The target is a 1,4-alpha-glucan branching enzyme from Alphaproteobacteria, or possibly one domain of it. The site is a patch of strands and loops, where hydrophobic side chains lie among acidic and basic ones, and the binder is an antibody Fv.

Target sequence: MSSAHPETDHDRIREWAESHGGRPAKVETEGEGGILRLDFQEPDEDLIEIDWTEFFEIFEDRKLALLLPEGRDSRFNKFVSRD

Starting binder: VH: QVQLVQSGGGLVKPGGSLRLSCAASGFTFSTYEVSWIRQAPGKGLEWVSDIQADGGETEYADFVKGRLTISRDNVKNSMYLHMNSLRVEDTAVYYCAREPLVFNVWGQGTLVTVSA VL: EIVMTQSPGTLSLSPGETATLSCRASQMINFYFGAWYQQRRGQAPRLLIYGYGYRFTDTPDRFRGSGSGTDFILTISRLEPEDFAVYYCQYNVDIPFTFGQGTKLEIK

Folding the sequences together gives this model.
Amino acid sequence: MSSAHPETDHDRIREWAESHGGRPAKVETEGEGGILRLDFQEPDEDLIEIDWTEFFEIFEDRKLALLLPEGRDSRFNKFVSRD
Amino acid sequence: QVQLVQSGGGLVKPGGSLRLSCAASGFTFSTYEVSWIRQAPGKGLEWVSDIQADGGETEYADFVKGRLTISRDNVKNSMYLHMNSLRVEDTAVYYCAREPLVFNVWGQGTLVTVSA
Amino acid sequence: EIVMTQSPGTLSLSPGETATLSCRASQMINFYFGAWYQQRRGQAPRLLIYGYGYRFTDTPDRFRGSGSGTDFILTISRLEPEDFAVYYCQYNVDIPFTFGQGTKLEIK
């Protein structure tokens, strides 16, 4: 099982995402809210780009953490429950 | 047009083997975790296996461990389920589904029938 | 590890009525990871509701998700003929990714 670490600090998440070419996004929905994503400069038809303010509002409201690799050169990320 | 198109099912005798295929189009396949989910006739949905976007990790339900192998080819935008030592109780429709946080894209399903 | 238990197993109603479908998790859950799927006869499942009560693309507003603690509820108002299908809840935070056993909504 590969090493991964749940991150909740907004600045660290933003810095990690941007250093890997990722942008904040969500899955398209009928109305407010959504399922968060990081969009790595590959156009996906199902994603709506949002700003970091909205991203972190949803992230905090839903008590999420972002599971990030403990190695380098990976874009692996997975949203998990903050407990 | 976002879709998953499946192929490879059929009729096989117990102990036999099959390979199921799931081809993606209209989205960046290599960034999505994908799963196989099955449904025996008249029964509910049952998660079978999962593979991470880069192919680095795979997971299996206990009832299929050791008999089924999931793999992906991100150049061909395809995922596979290699099925060995098939049993009658493996008879089901097998779906592939894109699984970011919820299964929001499903293949059309592939019937596997295991019968003497 | 988390078991999702749906009730009722079968619900017989007429078009125009309101259906209430229940799904109970075996422990406290983060509803962000919960979802409802519809499966019409002969078709693949499709996502309806996610994240507690957000409607997915093309889900009519007569479908409403709610819940608290360990329970989610799917309410379908003003049933249309196409709504008579099987409904599955799911909790998708960690393996094994668990589906409820399904609720069949059938015409009375």
């Amino acid at each position: 099982m590969s090493s991964a670490h749940p991150e909740t600090d907004h600045d660290r998440i933003r810095e990690w995402a941007e250093s890997h070419g990722g942008r904040p996004a969500k899955v398209e929905t009928e109305g407010e809210g959504g399922i968060l994503r990081l969009d790595f400069q590959e156009p996906d038809e199902d994603l709506i780009e949002i700003d970091w303010t909205e991203f972190f509002e949803i992230f905090e409201d839903r008590k999420l953490a972002l599971l990030l690799p403990e190695g380098r050169d990976s874009r692996f990320n997975k949203f998990v429950s903050r407990d | 047009q976002v879709q998953l198109v499946q192929s490879g099912g059929g009729l096989v005798k117990p102990g036999g083997s099959l390979r199921l295929s799931c081809a993606a189009s209209g989205f960046t396949f290599s960034t999505y975790e994908v799963s196989w989910i099955r449904q025996a006739p008249g029964k509910g949905l049952e998660w079978v296996s999962d593979i991470q976007a880069d192919g680095g990790e795979t997971e299996y339900a206990d009832f299929v461990k050791g008999r089924l192998t999931i793999s992906r080819d991100n150049v061909k935008n395809s995922m596979y389920l290699h099925m060995n030592s098939l049993r009658v109780e493996d008879t089901a429709v097998y779906y592939c589904a894109r699984e970011p946080l919820v299964f929001n894209v499903w293949g059309q399903g592939t019937l596997v029938t295991v019968s003497a | 590890e988390i078991v999702m238990t749906q009730s009722p197993g079968t619900l017989s109603l007429s078009p125009g009525e309101t259906a209430t479908l229940s799904c109970r998790a075996s422990q406290m859950i983060n509803f962000y990871f919960g979802a409802w799927y519809q499966q019409r006869r002969g078709q693949a499942p499709r996502l309806l509701i996610y994240g507690y009560g957000y409607r997915f693309t093309d889900t009519p507003d007569r479908f409403r998700g709610s819940g608290s603690g360990t329970d989610f509820i799917l309410t379908i108002s003003r049933l249309e003929p196409e709504d008579f299908a099987v409904y599955y809840c799911q909790y998708n935070v960690d393996i094994p990714f668990t589906f409820g056993q399904g609720t069949k909504l059938e015409i009375k």

All structures and outcomes here come from a structure prediction model, not from experiment, so real binding may differ. Binder residues carry H: (heavy chain) or L: (light chain), while unprefixed residues are the target's. Numbering runs sequentially along each chain. Each mutant is made from, and compared with, the incumbent, the best design so far.

Q: What do H:F27Y, H:S30A, L:F33Y and L:F97I do to the starting design?

A: They are predicted to impair binding severely, and the model cannot place the antibody with confidence. L:Phe33 lies against Leu64, Phe79, Val80 and Ser81, while the other replaced residues make little contact. An added hydroxyl may suit that mostly hydrophobic patch poorly, though this mutant does not isolate it.

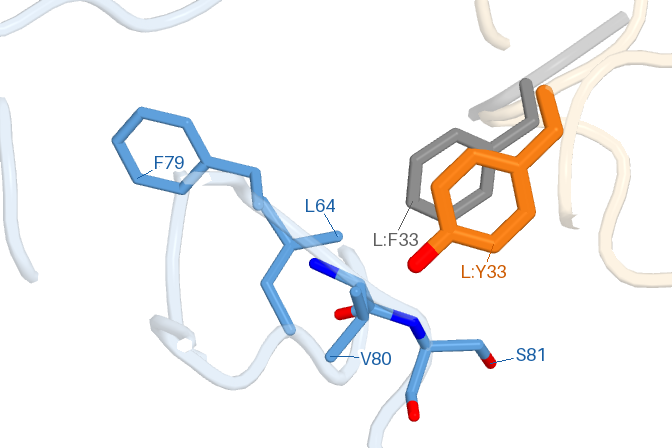
L:F33Y, laid onto the earlier pose near Leu64, Phe79, Val80 and Ser81, with the old side chain gray, the new one orange and target residues blue. The close-ups each come from a single predicted structure, whose polar contacts are dashed; only those that persist from model to model count as bonds in the text.

Q: How do H:E33Q, L:Y50R and L:R55Q fare?

A: This mutant is predicted to bind more weakly, with no reliable pose. In the incumbent, the framework residue L:Tyr50 hydrogen-bonds to Thr29 and covers Gly34 and Ile35, and L:Arg55 holds Thr29 and Glu30 through its backbone. A flexible, charged arginine is probably a poor substitute for the flat ring.

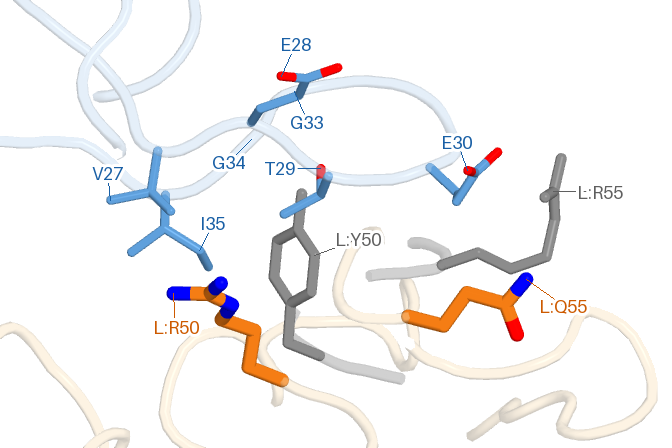
L:Y50R and L:R55Q near Thr29, Glu30, Gly34 and Ile35.

Q: What about H:T28R, H:T31N and H:E33D, all in CDR-H1?

A: They are predicted to be neutral. H:Thr28 hydrogen-bonds to Asp44, whereas arginine reaches the backbone of Glu42, apparently an even trade. H:Asn31 only grazes the acidic loop, and H:Asp33 loses a faint contact with Lys78.

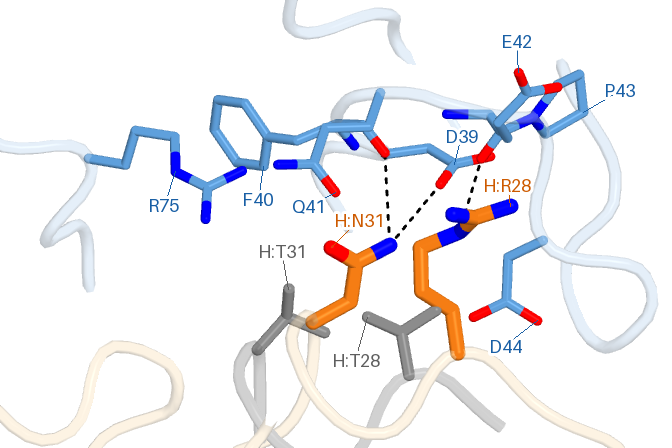
H:T28R and H:T31N beside Asp39, Glu42 and Asp44.

Q: What follows from H:F27L, L:N30I and L:Y50G?

A: By the model, this mutant is far less likely to bind, and its position is uncertain. Isoleucine cannot make L:Asn30's side-chain hydrogen bonds to Ser81 and the Arg62 backbone, and glycine removes the ring over Thr29 and Ile35. Either loss could matter.

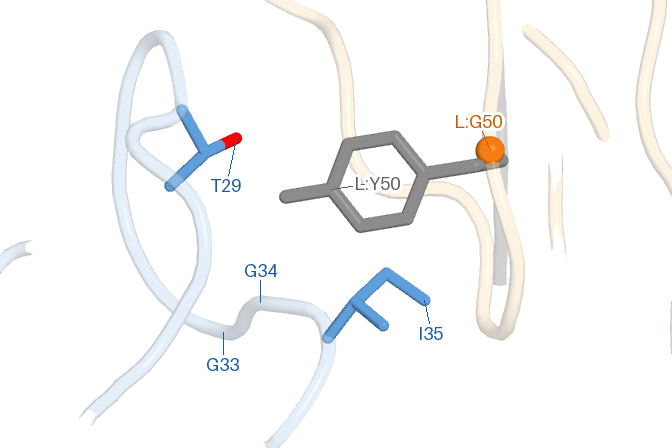
L:Y50G, laid onto the earlier pose by Thr29, Gly34 and Ile35.

Q: How does the site take H:T28D, H:L101E and L:T57H?

A: These replacements are predicted to be harmless. H:Asp28 gives up the bonds to Asp44 and sits near the like-charged Glu42. Position H:101 exchanges packing on Ile35 and Phe79 for a hydrogen bond to the Phe79 backbone, and L:His57 stays peripheral. That bond and new packing of L:Phe56 on Val27 may offset the losses.

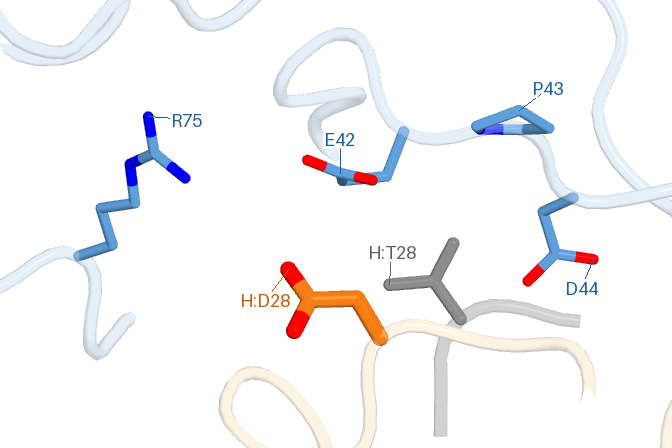
H:T28D near Glu42, Pro43 and Asp44.

Q: What happens with L:G51A, L:Y54F and L:F56D in CDR-L2?

A: Predicted binding is about unchanged, although the antibody shifts. Without its hydroxyl, the ring at L:54 no longer hydrogen-bonds to Arg62 and settles on Thr29 and Ile35. L:Ala51 also meets Ile35, while L:Asp56 makes no lasting contact. The new packing may balance losses that include the salt bridge from H:Arg98 to Asp46.

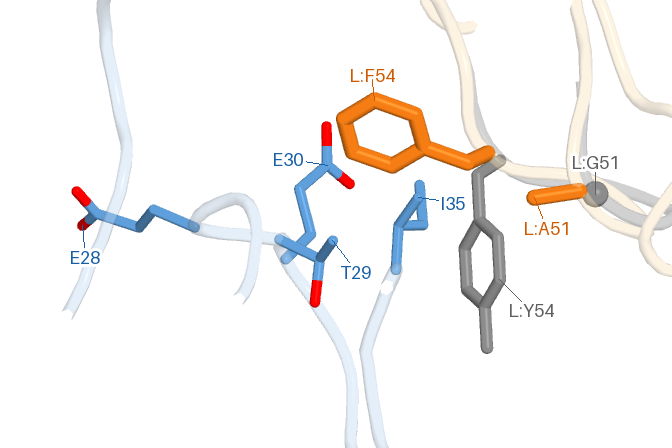
L:Y54F and L:G51A near Thr29 and Ile35, with the old binder laid onto the new pose.

Q: What is the effect of H:T31K, H:Y32K, H:E57H and L:N92D?

A: They are predicted to improve binding, and this mutant becomes the incumbent. H:Thr31 and H:Tyr32 contributed little contact. In a shifted pose, H:Lys31 forms a salt bridge with Asp39 and hydrogen-bonds to the Phe40 and Glu42 backbones, while H:Lys32 pairs with Asp44 and Asp46. Long, positive side chains complement this acidic loop and plausibly explain the gain, though they are not tested alone. H:His57 gives up contacts with Met1 and Ser2, and L:Asp92 makes no stable contact.

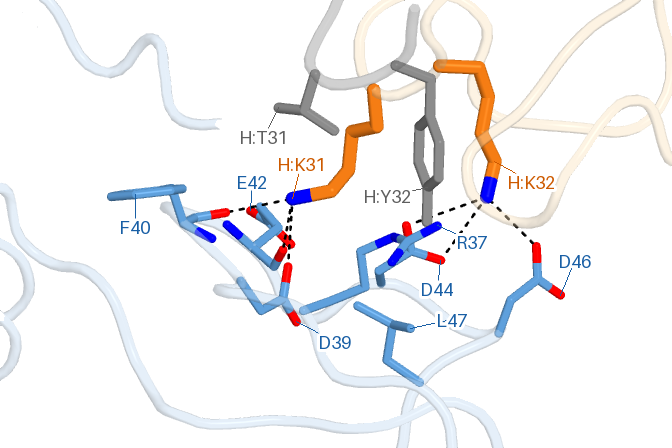
H:T31K and H:Y32K with Asp39, Glu42, Asp44 and Asp46.

Q: What comes of H:L101V and L:V93G?

A: The pair is predicted to be beneficial and is carried forward. H:Val101 keeps leucine's contact with Val27, releases Ile35 and hydrogen-bonds to Arg37 through its backbone. L:Gly93 trades packing on Val80 for a backbone-to-backbone hydrogen bond with Ser81. H:Glu99 also gains a salt bridge to Arg37. The smaller side chains may let both CDR3 loops approach the strands more closely.

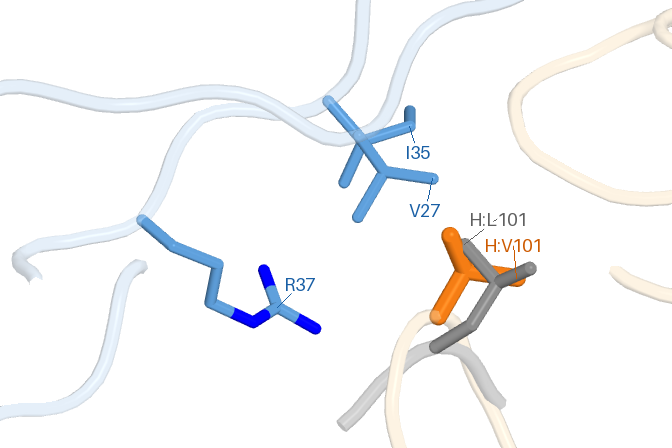
H:L101V beside Val27, Ile35 and Arg37.

Q: And H:Q52S, H:G56S and L:I95Y?

A: This mutant is predicted to bind more tightly and takes over as the incumbent. H:Ser52 retains glutamine's contact with Phe76, and H:Ser56 hydrogen-bonds to Ser74 where glycine offered nothing. L:Tyr95 rests on Lys78, as isoleucine did, but its larger ring also reaches Leu67. H:Glu33 now pairs with Lys78, and H:Asp54 bonds to the Arg75 backbone. The gain may be shared across this broader interface.

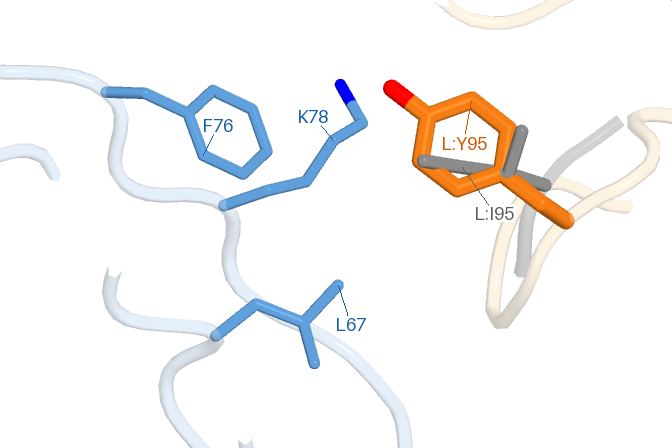
L:I95Y among Leu67, Phe76 and Lys78.

Q: How do H:K32R, H:E33Y, L:Y32L and L:Y50H compare?

A: They are predicted to be highly deleterious, leaving no trustworthy pose. Arginine keeps the charge at H:32, but tyrosine at H:33 cannot form a salt bridge with Lys78. L:Tyr32 packs against Ile35, Arg62 and Leu64 and hydrogen-bonds to the Leu36 backbone, a combination leucine cannot supply. The ring at L:50 also shrinks, so several supports change at once.

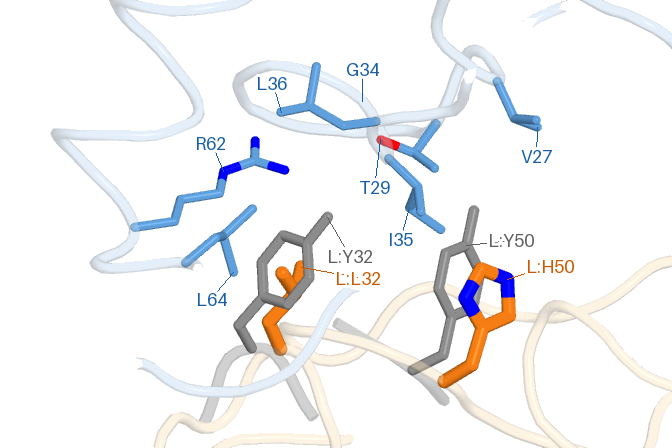
L:Y32L and L:Y50H near Thr29, Ile35, Leu36, Arg62 and Leu64.

Q: What results from L:Y32G, L:F33E, L:Y50W and L:Y95H?

A: Much weaker binding is predicted, and the model settles on no clear arrangement. All the replaced rings lie against the target. Glycine strips the cover from Ile35 and Leu64, glutamate brings charge to the patch around Phe79, and tryptophan and histidine alter the fit at Thr29 and Leu67. Their separate effects are unknown.

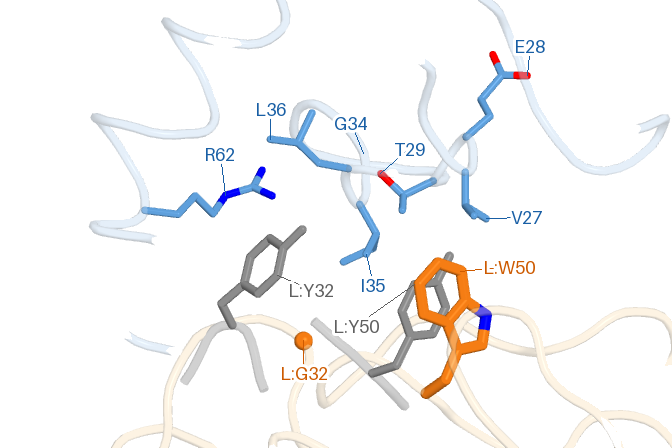
L:Y50W and L:Y32G near Thr29, Ile35, Leu36 and Arg62.

Q: What do H:F27H and H:H57L do?

A: They are predicted to be harmful. The direct contacts do not explain this: position H:27 still just brushes Glu45, and H:57 still touches Phe76. Elsewhere, H:Asp54 switches from the Arg75 backbone to Ser74, and L:Asn30 loses its bond to the Lys63 backbone, so the effect may be indirect.

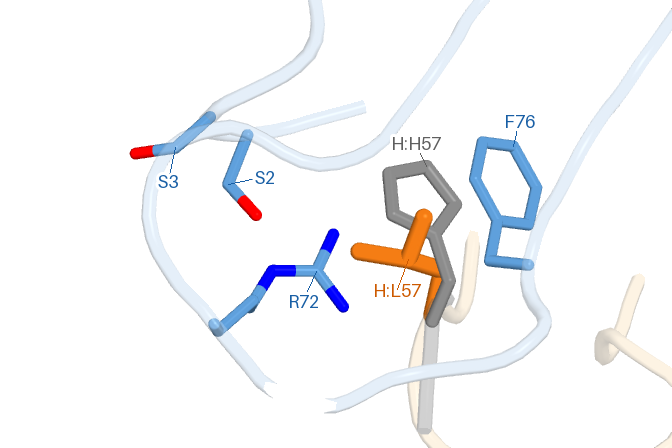
H:H57L near Ser2, Ser3, Arg72 and Phe76.

Q: What about H:S56D, L:N30D, L:F33L and L:G53L?

A: The model makes this mutant much less likely to bind. H:Asp56 keeps a bond to Ser74 and adds one to Arg72, while L:Leu53 stays clear of the target. However, L:Asp30 lacks asparagine's amide donor and loses the Arg62 and Lys63 backbones, and L:Leu33 hardly reaches the phenylalanine's patch. H:Glu33 and H:Glu99 lose salt bridges to Lys78 and Arg37. These losses seem to outweigh the new bonds.

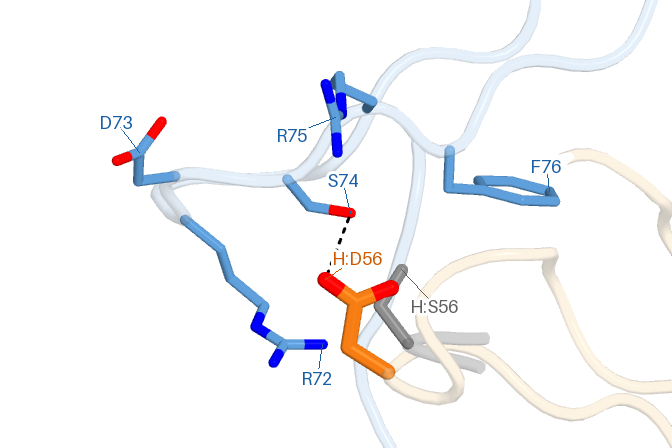
H:S56D beside Arg72, Ser74 and Arg75.

Q: How do H:P100L, L:G53T and L:D94G turn out?

A: Their predicted effect is neutral. H:Pro100 rests on Val27 and Arg37. Leucine keeps Val27, reaches Asp46 and bonds to Arg37 through its backbone, perhaps compensating for the lost salt bridge between H:Glu99 and Arg37. The light-chain positions make little or no contact before or after.

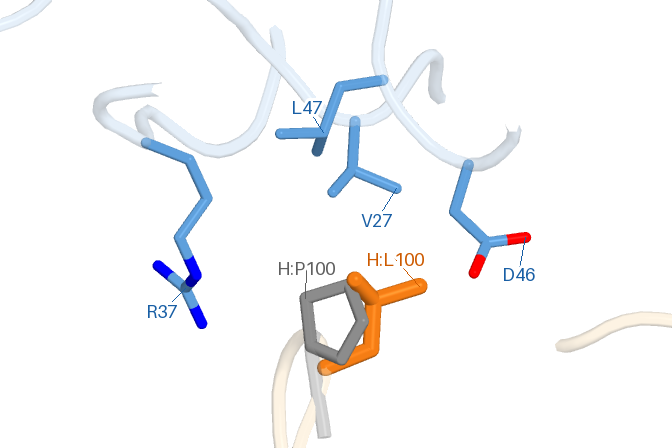
H:P100L with Val27, Arg37 and Asp46.

Q: What happens with H:K31H and L:F33I?

A: They are predicted to impair binding greatly. Histidine, shorter and mostly uncharged, merely touches Glu42, losing lysine's salt bridge to Asp39 and its bonds to the loop backbone. L:Ile33 loses the ring's hold on Leu64, Phe79, Val80 and Ser81, which suggests that hydrophobicity alone is not enough there. Either replacement could account for the drop.

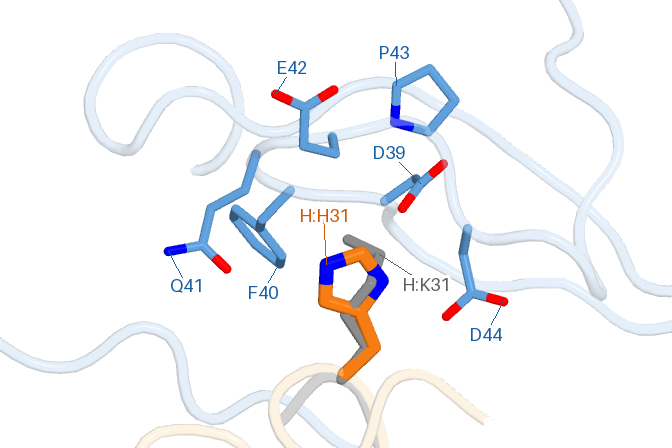
H:K31H near Asp39, Phe40, Glu42 and Asp44.

Q: And H:V102G with H:F103L, in CDR-H3?

A: This pair is predicted to be harmless. Neither position has a lasting target contact before or after, which may explain the tolerance, although H:Arg98 loses Asp46 and H:Pro100 loses Val27.

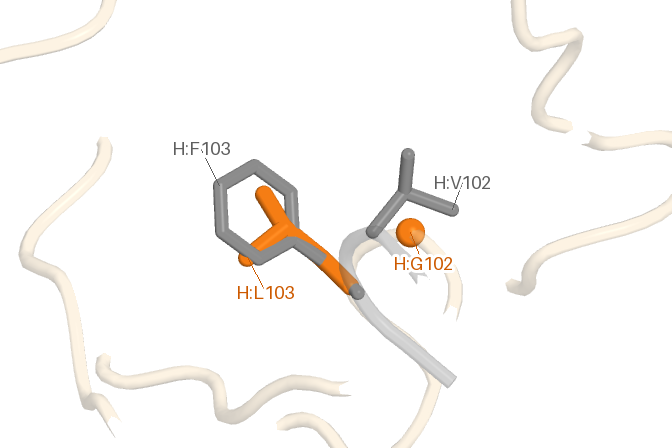
H:V102G and H:F103L, with no target residue close enough to draw.

Q: What do H:H57Y, L:G53K, L:G93D and L:F97Y bring?

A: The mutant is predicted to bind about as well as the incumbent. H:Tyr57 extends beyond Phe76 to Ser2 and Ser3, L:Asp93 bonds to Lys78 and Ser81, and L:Tyr97 adds a hydrogen bond to Lys78. L:Lys53 finds no partner. H:Glu33 loses its salt bridge to Lys78, so the new bonds may simply substitute for old ones.

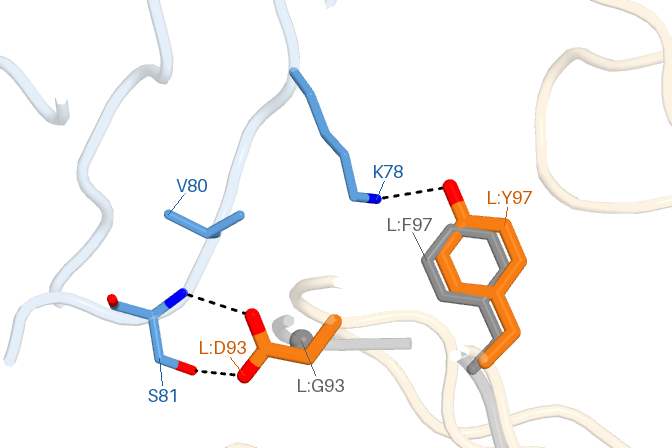
L:G93D and L:F97Y with Lys78, Val80 and Ser81.

Q: What is the result of H:P100L, L:F56Y and L:F97D?

A: Together they are predicted to be neutral. H:Leu100 again reaches Asp46 and bonds to Arg37, while H:Glu99 loses its bridge to that arginine. Position L:56 remains out of contact. L:Asp97 gives up the ring's packing on Lys78, suggesting that this contact is dispensable.

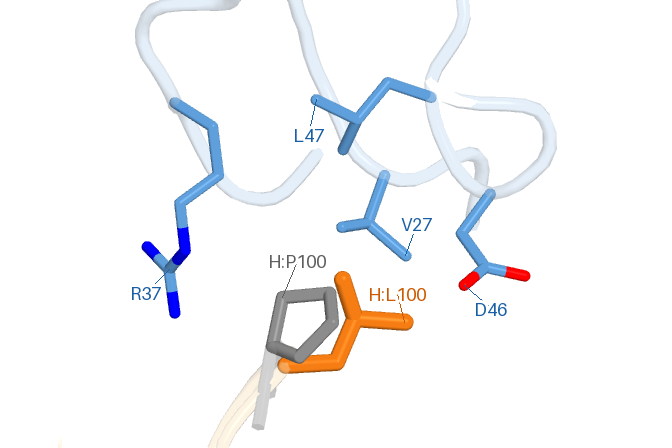
H:P100L near Val27, Arg37, Asp46 and Leu47.

The best design overall carries H:T31K, H:Y32K, H:Q52S, H:G56S, H:E57H, H:L101V, L:N92D, L:V93G and L:I95Y. It is predicted to bind far more tightly than the starting design, with a confidently modelled interface.

Final binder: VH: QVQLVQSGGGLVKPGGSLRLSCAASGFTFSKKEVSWIRQAPGKGLEWVSDISADGSHTEYADFVKGRLTISRDNVKNSMYLHMNSLRVEDTAVYYCAREPVVFNVWGQGTLVTVSA VL: EIVMTQSPGTLSLSPGETATLSCRASQMINFYFGAWYQQRRGQAPRLLIYGYGYRFTDTPDRFRGSGSGTDFILTISRLEPEDFAVYYCQYDGDYPFTFGQGTKLEIK

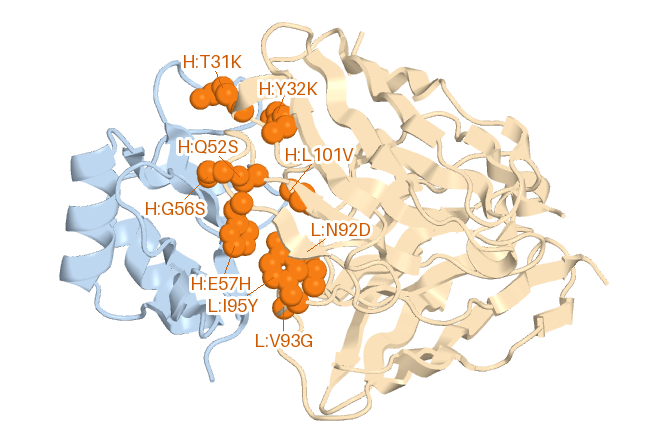
The final complex, with the target pale blue, the binder pale orange and side chains that differ from the start as orange spheres.

The predictions favor matched charges around an aromatic center. Lysines at H:31 and H:32 suit Asp39, Asp44 and Asp46, while glutamates at H:33 and H:99 pair with Lys78 and Arg37. L:Tyr32 and L:Tyr50 cover Ile35 and its neighbors, L:Phe33 fits against Leu64, Phe79 and Val80, and L:Tyr95 reaches Leu67. Hydrogen bonds from L:Asn30 and H:Ser56 complete the edges, and the favored design has small residues at H:101 and L:93, close to the strands.

The predictions argue against replacing L:Asn30, L:Tyr32, L:Phe33 or L:Tyr50, or removing the charge at H:31. Every such mutant fares worse, though always alongside other replacements. There is more freedom at H:100, H:102, H:103, L:56 and L:97, but extra contacts appear to bring little when they displace an existing salt bridge.